# Reshaping a nanobody against a Burkholderiales protein

Our target was a nucleotidyltransferase substrate-binding protein from Burkholderiales, possibly just one domain of it: MTDRDRERLLQLCEVVEREVQQLRATDAYLFQRPFTAERVASLREDERGAESVDAFVARFGRLQDTLGDKLIPALLRWVGNAPGPMIDNLRLLEKWGWLQDAEGWLETRQLRNRLIHEYELDEDVLVDALNTAHQRVTLLISTAQRLVEETRRRLTPL

Our starting binder was a nanobody: QVQLQESGGGLVQAGSSLRLACAATGSTEDINRLGWYRQAPGKQRGMVAIIAVGGLTDYADSVKGRFTISRDNAKNTVYLQMNSLKPEDTATYYCHAHEIDVEGDDLESTNYWGQGTQVTVSS

Folding the sequences together gives this model.
Amino acid sequence: MTDRDRERLLQLCEVVEREVQQLRATDAYLFQRPFTAERVASLREDERGAESVDAFVARFGRLQDTLGDKLIPALLRWVGNAPGPMIDNLRLLEKWGWLQDAEGWLETRQLRNRLIHEYELDEDVLVDALNTAHQRVTLLISTAQRLVEETRRRLTPL
Amino acid sequence: QVQLQESGGGLVQAGSSLRLACAATGSTEDINRLGWYRQAPGKQRGMVAIIAVGGLTDYADSVKGRFTISRDNAKNTVYLQMNSLKPEDTATYYCHAHEIDVEGDDLESTNYWGQGTQVTVSS
């Protein structure tokens, strides 16, 4: 493994931390109160509120994609494993205890995609989707933080 | 585009303290690092202190224990507290922001610099 590969991993860790902070801030702002049917209905007349929901969905997806498509493959390669399809990588990390619920990762990705395309859904369905996404954000952030920790531990000279 | 504005420089006696501030404005969402660099006449610009979004800091050996970097996320402002100043700290101090773009196959870095603020430390 080269000095360039080490630098790439360090840069990916910094990017993930940035994306974690952005998602955390949007999540905290947006979910000061849980979503209700009334609040969802008001989004049609609340351009800033709607933009905040869009930002939440985008930041959720960006962190998940950066982890799944960039950091995880690079980390696996660094520790001597050839990365494969995303689900196989996630299951390997779950086996090692660095990630919980590889199957839930896929469910979370499907939830993000539904939120992008189903913004015009029935209010009760959108309420449930937004509040469920909020609860799954906590696991995504803790997973991101664990993977950054494991990566940096392996890059730090003894 | 990110714009950086420094303040707090000046002329002080050795042993004194100064606090530099740098406000970041514009499209700041993709910044992963803020920091301070300095350049004395005839020298290359060198890192003084950096702070990552996650809170991790790093310092040049020559300033460890004397300088402290901190960040106010609410104001998008980074500070450099400079204590026990020495004549060799005399330099133009530049605020720095580092942005990493992950949309391509390779990571691309963009660096933003302030105009600089002069710090002069007399004997």
């Amino acid at each position: 493994m080269t000095d360039r590969d080490r630098e790439r991993l360090l840069q990916l860790c910094e990017v993930v931390e940035r994306e974690v902070q952005q998602l955390r801030a949007t999540d905290a702002y947006l979910f000061q109160r849980p979503f209700t049917a009334e609040r969802v209905a008001s989004l049609r007349e609340d351009e800033r509120g709607a933009e905040s929901v869009d930002a939440f969905v985008a930041r959720f997806g960006r962190l998940q994609d950066t982890l799944g498509d960039k950091l995880i493959p690079a980390l696996l390669r660094w520790v001597g494993n050839a990365p494969g399809p995303m689900i196989d990588n996630l299951r390997l990390l779950e086996k090692w205890g660095w990630l919980q619920d590889a199957e839930g990762w896929l469910e979370t990705r499907q939830l993000r995609n539904r939120l992008i395309h189903e913004y015009e859904l029935d209010e009760d369905v959108l309420v449930d989707a937004l509040n469920t996404a909020h609860q799954r954000v906590t696991l995504l952030i803790s997973t991101a933080q664990r993977l950054v920790e494991e990566t940096r531990r392996r890059l730090t000279p003894l | 585009q990110v714009q950086l504005q420094e303040s707090g420089g000046g002329l002080v006696q050795a042993g004194s303290s100064l606090r530099l501030a740098c406000a970041a404005t514009g499209s700041t969402e993709d910044i992963n690092r803020l920091g301070w660099y300095r350049q004395a006449p005839g020298k290359q610009r060198g890192m003084v202190a950096i702070i990552a979004v996650g809170g991790l800091t790093d310092y040049a050996d020559s300033v460890k224990g004397r300088f402290t970097i901190s960040r106010d996320n609410a104001k998008n402002t980074v500070y450099l507290q400079m204590n026990s100043l020495k004549p060799e700290d005399t330099a133009t101090y530049y605020c720095h922001a580092h942005e990493i773009d992950v949309e391509g196959d390779d990571l691309e870095s963009t660096n933003y610099w302030g105009q600089g603020t002069q710090v002069t430390v007399s004997s």

Let's begin with the site, a helical surface, numbering each chain sequentially. From the binder's CDR1 loop, Glu29 and Asp30 made backbone hydrogen bonds with target Gln22 and Arg18, while Asn32 and Arg33 engaged target Glu14. In CDR2, Val53 rested against target Arg18 and Gln21. In CDR3, Ile100, Val102 and Leu107 together covered target Gln11, Leu12 and Val15.

Every structure and binding outcome here was computed, and none was tested by experiment. Each round was compared with the parent sequence, the best design up to that point.

## Round 1: H98F and I100L

The predicted binding verdict for H98F with I100L: worsened. Binder His98 had only grazed target Glu14, whereas Ile100 had lain against target Gln11 and Val15. The variant could not be placed reliably, and neither replacement could be singled out.

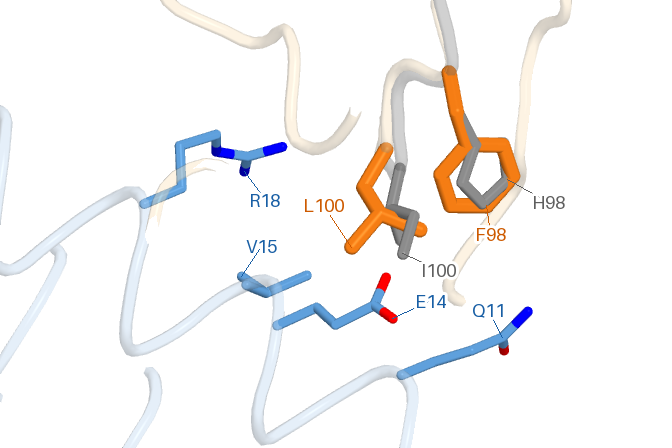
H98F and I100L overlaid on the parent's pose near Gln11, Glu14, Val15 and Arg18, with old side chains gray, new ones orange and target residues blue. Each close-up shows one of several predicted models, with close polar atoms joined by dashes; the discussion ignores those that don't recur across predictions.

## Round 2: A52F and H98L

The sequence containing A52F and H98L was predicted to bind more loosely. Binder Ala52, in CDR2, had made no lasting contact, and His98 very little. With no dependable model of the new complex, the contacts offered no explanation.

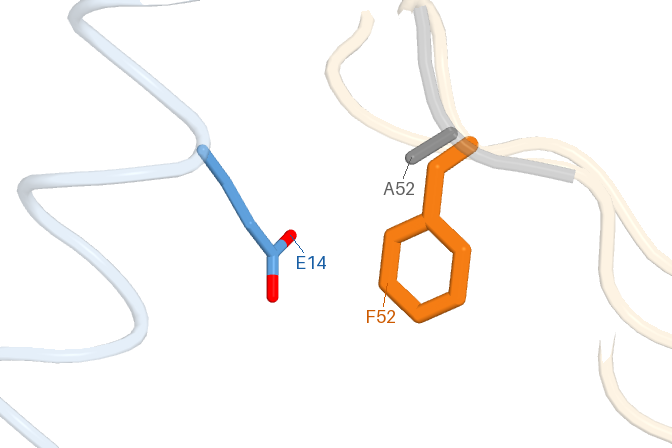
A52F beside target Glu14.

## Round 3: L56R

The L56R change seemed to hurt predicted binding. In CDR2, Leu56 had brushed target Arg152. Repulsion between arginines was conceivable, but the variant's position was too uncertain to tell.

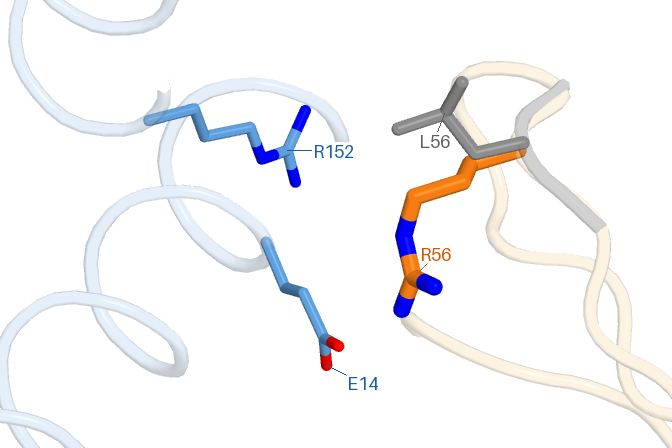
L56R overlaid on the parent's pose near target Glu14 and Arg152.

## Round 4: G104Q

The G104Q variant was expected to bind less strongly than the parent sequence. Binder Gly104 had made a backbone hydrogen bond with target Lys70, and the variant found no convincing placement. Perhaps CDR3 needed glycine's flexibility here.

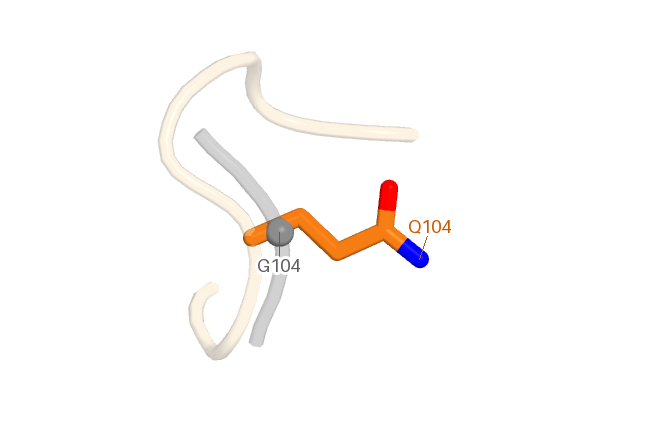
G104Q, with no target residue close enough to draw.

## Round 5: H98L and S109N

On this prediction, H98L with S109N would make binding stronger. In CDR3, Leu98 gave up histidine's faint contact with target Glu14, and Asn109 skimmed target Gln11 as serine had. Elsewhere, binder Val53 gained contact with target Glu17, while Asn32 lost a hydrogen bond to Glu14. The benefit may have been indirect, and we carried both replacements forward.

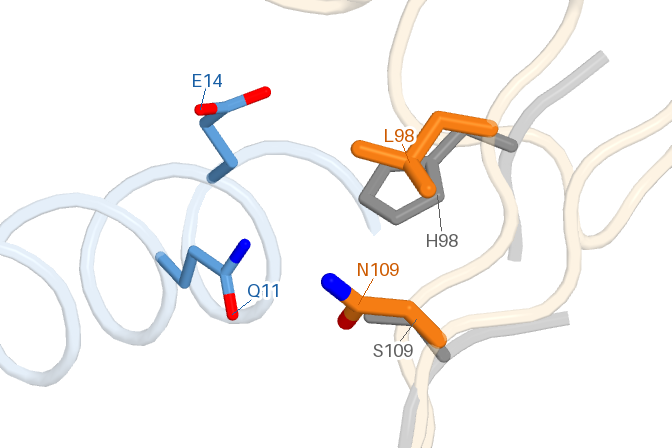
H98L and S109N near target Gln11 and Glu14.

## Round 6: N32D and G54K

For N32D with G54K, the computed verdict was much worse binding. Binder Asn32 had hydrogen-bonded to the backbone of target Glu14, and Gly54 had sat just within reach of target Glu17 and Gln21. No trustworthy arrangement emerged. Aspartate lacks asparagine's side-chain hydrogen-bond donor, and lysine adds bulk, so either might have been responsible.

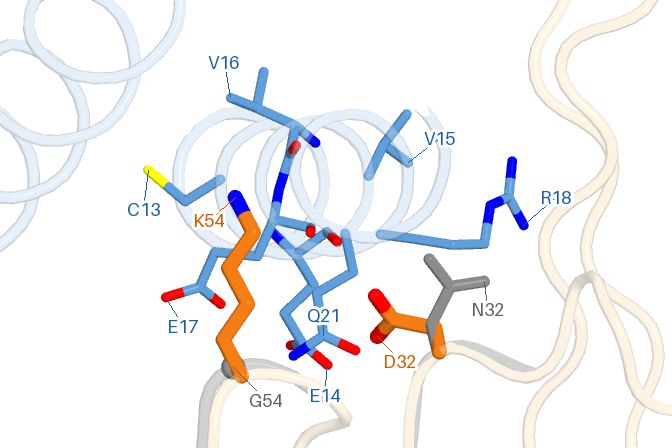
N32D and G54K overlaid on the parent's pose near target Glu14, Glu17, Arg18 and Gln21.

## Round 7: D30N and R33K

The sequence carrying D30N and R33K bound more loosely in the prediction. Binder Asp30 had made a backbone hydrogen bond with target Arg18, and Arg33 a salt bridge with target Glu14. These chemically modest replacements left the complex unresolved, and their effects could not be separated.

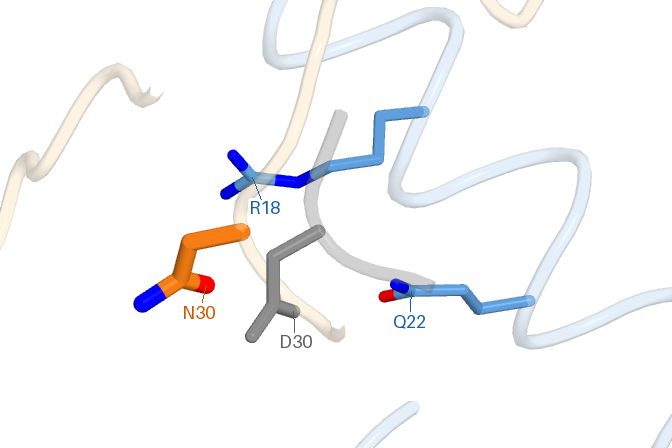
D30N beside target Arg18 and Gln22.

## Round 8: I100F

The I100F change seemed to hurt predicted binding badly. Binder Ile100 had nestled against target Gln11, Glu14 and Val15, but the phenylalanine variant had no reliable fit. This spot probably required a particular shape as well as hydrophobicity.

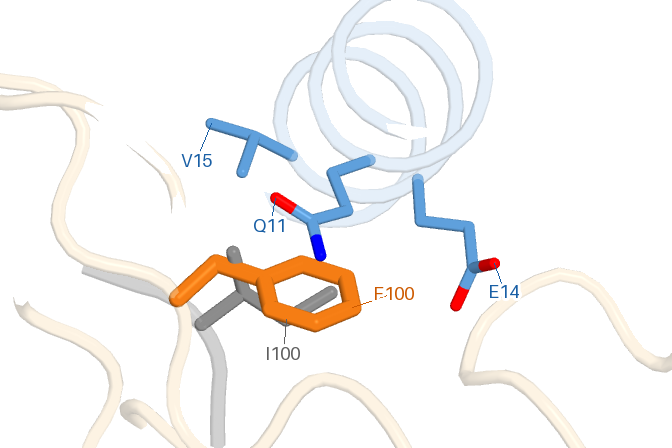
I100F beside target Gln11, Glu14 and Val15.

## Round 9: G54S

The G54S variant was predicted to bind more strongly than the parent sequence. Where glycine had hardly reached target Glu17 and Gln21, the binder's new serine settled against Glu17. A small polar side chain plausibly filled spare room, and we kept it.

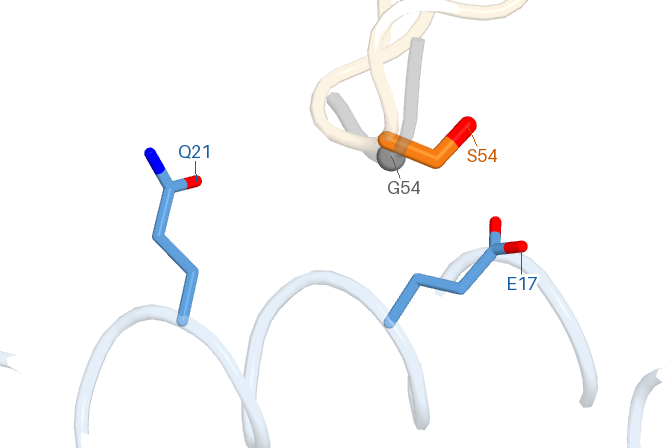
G54S beside target Glu17 and Gln21.

## Round 10: A52F and L56R

By the calculation, A52F with L56R would make binding stronger. Binder Phe52 pressed against target Glu14, which alanine had only grazed. Arg56 traded leucine's packing against target Arg152 for a close approach of like charges.

The ring's contact looked the likelier benefit, but this round did not isolate it. Both replacements had appeared in losing variants of an earlier parent, so context apparently mattered. Both now stayed.

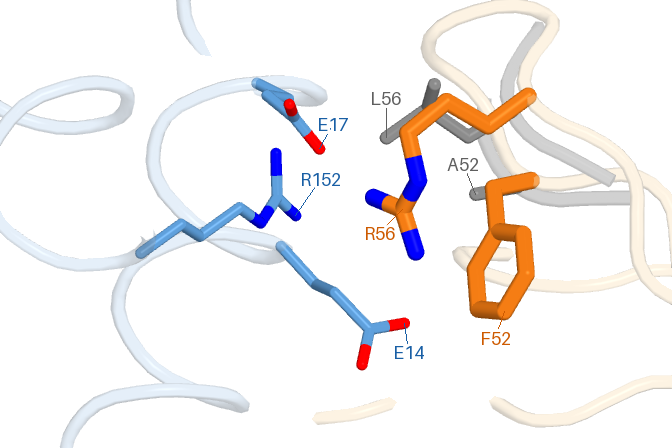
A52F and L56R near target Glu14, Glu17 and Arg152.

## Round 11: T28V

The predicted verdict on T28V: binding improved. Neither threonine nor valine at this CDR1 position held a steady contact with the target, so the contacts did not explain the gain. Val28 joined the parent sequence.

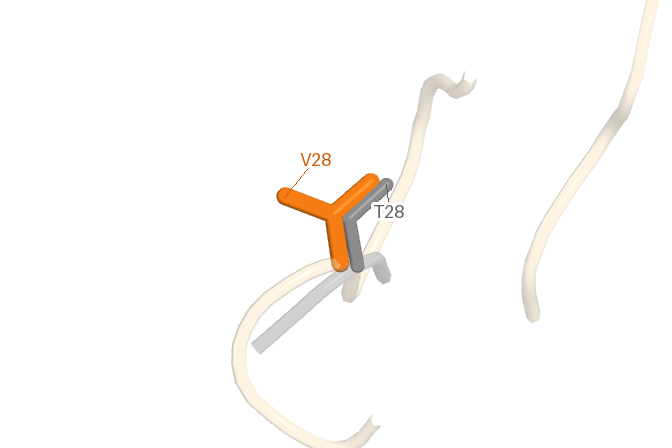
T28V, with no target residue close enough to draw.

## Round 12: F52R

The sequence containing F52R was expected to bind more loosely. This was despite binder Arg52 keeping the contact with target Glu14 and adding a salt bridge. With binder Arg33 already paired to that glutamate, another positive charge may not have repaid the cost of shedding its water.

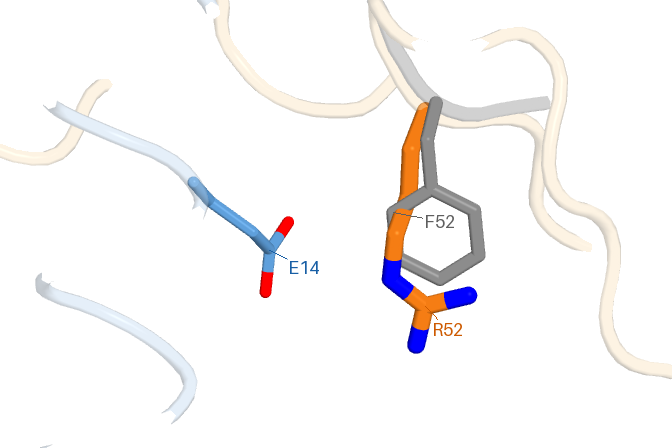
F52R beside target Glu14.

## Round 13: N109A

The N109A change appeared to do heavy damage to predicted binding. Binder Asn109 had only brushed target Gln11, and alanine lost even that. Further along the loop, Val102 lost its packing against target Lys70, and Asp105 its salt bridge to that lysine. Asparagine may therefore have supported the shape of CDR3.

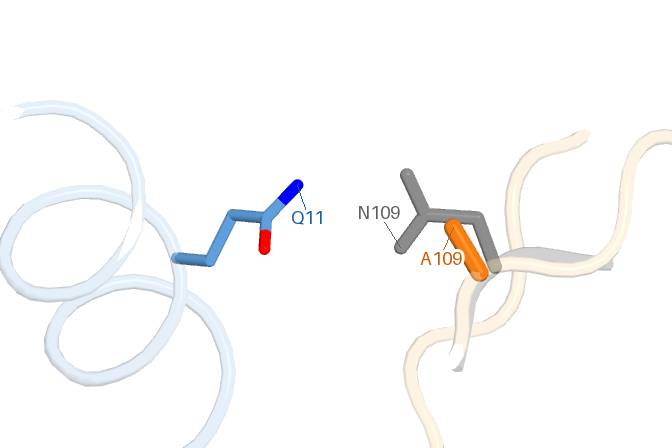
N109A near target Gln11.

## Round 14: N32H

The N32H variant was predicted to bind far less strongly than the parent sequence. Binder Asn32 had hydrogen-bonded to the target's Glu14 backbone and to Arg18, also resting against the latter. With histidine, no credible complex emerged. Recalling N32D, we could infer that the compact amide suited this spot.

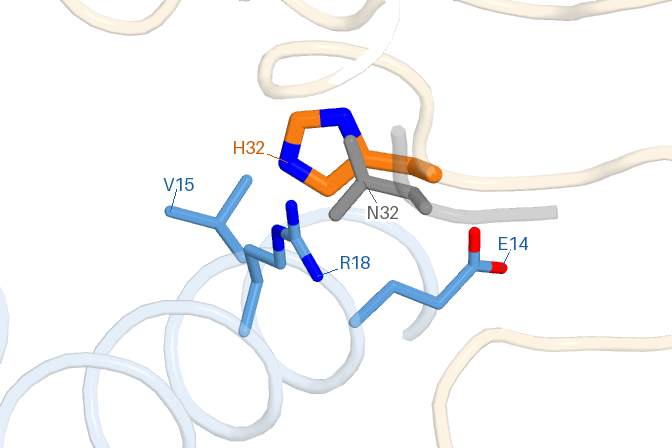
N32H beside target Glu14, Val15 and Arg18.

## Round 15: I31F and V53S

On this prediction, I31F with V53S would make binding weaker. Binder position 31 stayed in marginal contact with target Arg18. Ser53 kept valine's contact with Arg18 and added a hydrogen bond to its backbone, but no longer lay against target Glu17. Binder Arg33 also lost a salt bridge to target Glu7. Those losses may have outweighed the new bond, though neither replacement was tested alone.

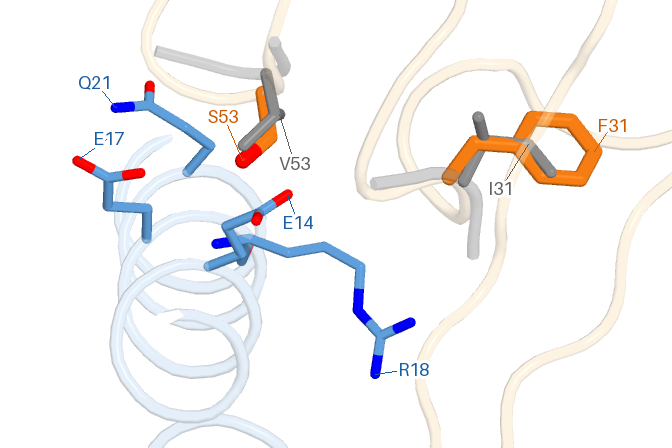
I31F and V53S near target Glu14, Glu17, Arg18 and Gln21.

## Round 16: R56E and I100N

For R56E with I100N, the modelled verdict was sharply worsened binding. Glutamate at binder position 56 removed the like-charge pairing with target Arg152, but asparagine put a polar group where Ile100 had covered target Gln11, Glu14 and Val15. The variant could not be positioned with confidence. Losing isoleucine was a plausible cause, although the pairing left that unproven.

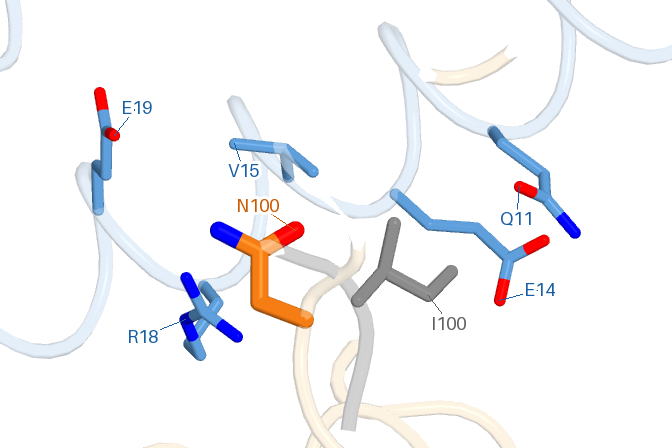
I100N overlaid on the parent's pose near target Gln11, Glu14, Val15 and Arg18.

## Round 17: L107E

The sequence containing L107E was predicted to bind much more loosely. Binder Leu107 had lain across target Arg8, Gln11 and Leu12, whereas glutamate merely skimmed Arg8 and Gln11. Binder Val102 gained target Leu12, but it and Asp105 lost their hold on target Lys70, and Ile100 lost its backbone hydrogen bond to target Arg18. Leucine had probably served as a hydrophobic anchor for the loop.

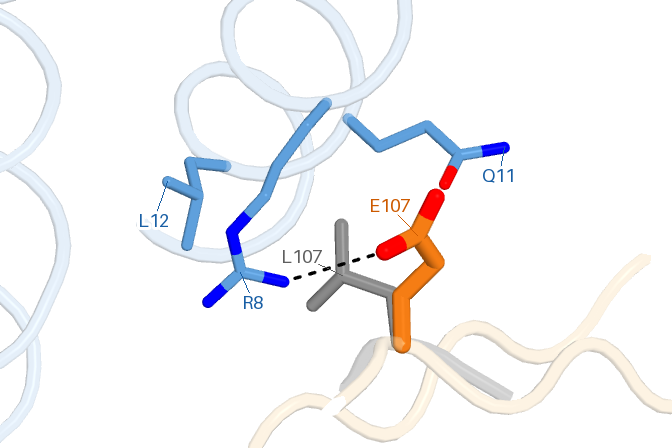
L107E beside target Arg8, Gln11 and Leu12.

## What the target wanted

The best design came from round 11 and carried T28V, A52F, G54S, L56R, H98L and S109N. Its predicted binding was far better than the start's, with moderate confidence in the interface.

Here was its sequence: QVQLQESGGGLVQAGSSLRLACAATGSVEDINRLGWYRQAPGKQRGMVAIIFVSGRTDYADSVKGRFTISRDNAKNTVYLQMNSLKPEDTATYYCHALEIDVEGDDLENTNYWGQGTQVTVSS

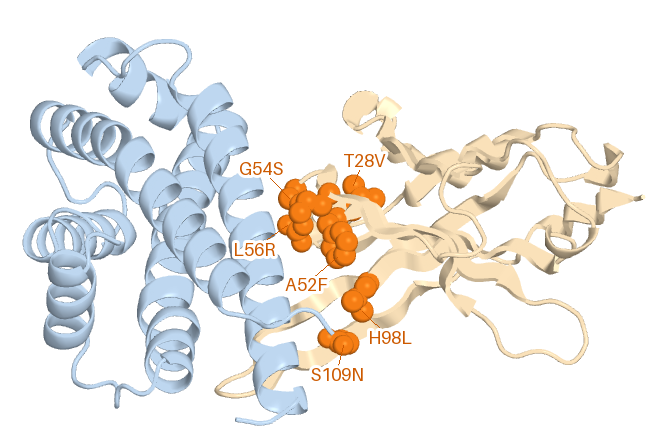
The final complex, with the target pale blue, the binder pale orange and side chains differing from the start as orange spheres.

So what did the predictions favor? In CDR3, they favored aliphatic side chains, with Ile100, Val102 and Leu107 covering target Gln11, Leu12 and Val15. Flexible Gly104 and acidic Asp105 engaged target Lys70, perhaps with indirect support from Asn109.

In CDR1, they favored Asn32's amide between target Glu14 and Arg18, and Arg33's positive charge facing target Glu7 and Glu14. In CDR2, they favored aromatic Phe52 against Glu14, Val53 against Glu17 and Arg18, and a small serine at 54. The individual value of binder Arg56 and Leu98 remained unsettled, and the gain from Val28 unexplained.

The predictions argued against replacing binder Ile100 or Asn32, enlarging Gly104 to glutamine, or trimming Asn109 to alanine. Above all, they warned against trading hydrophobic contact for charge at binder positions 52 and 107, even with an opposite charge waiting on the target.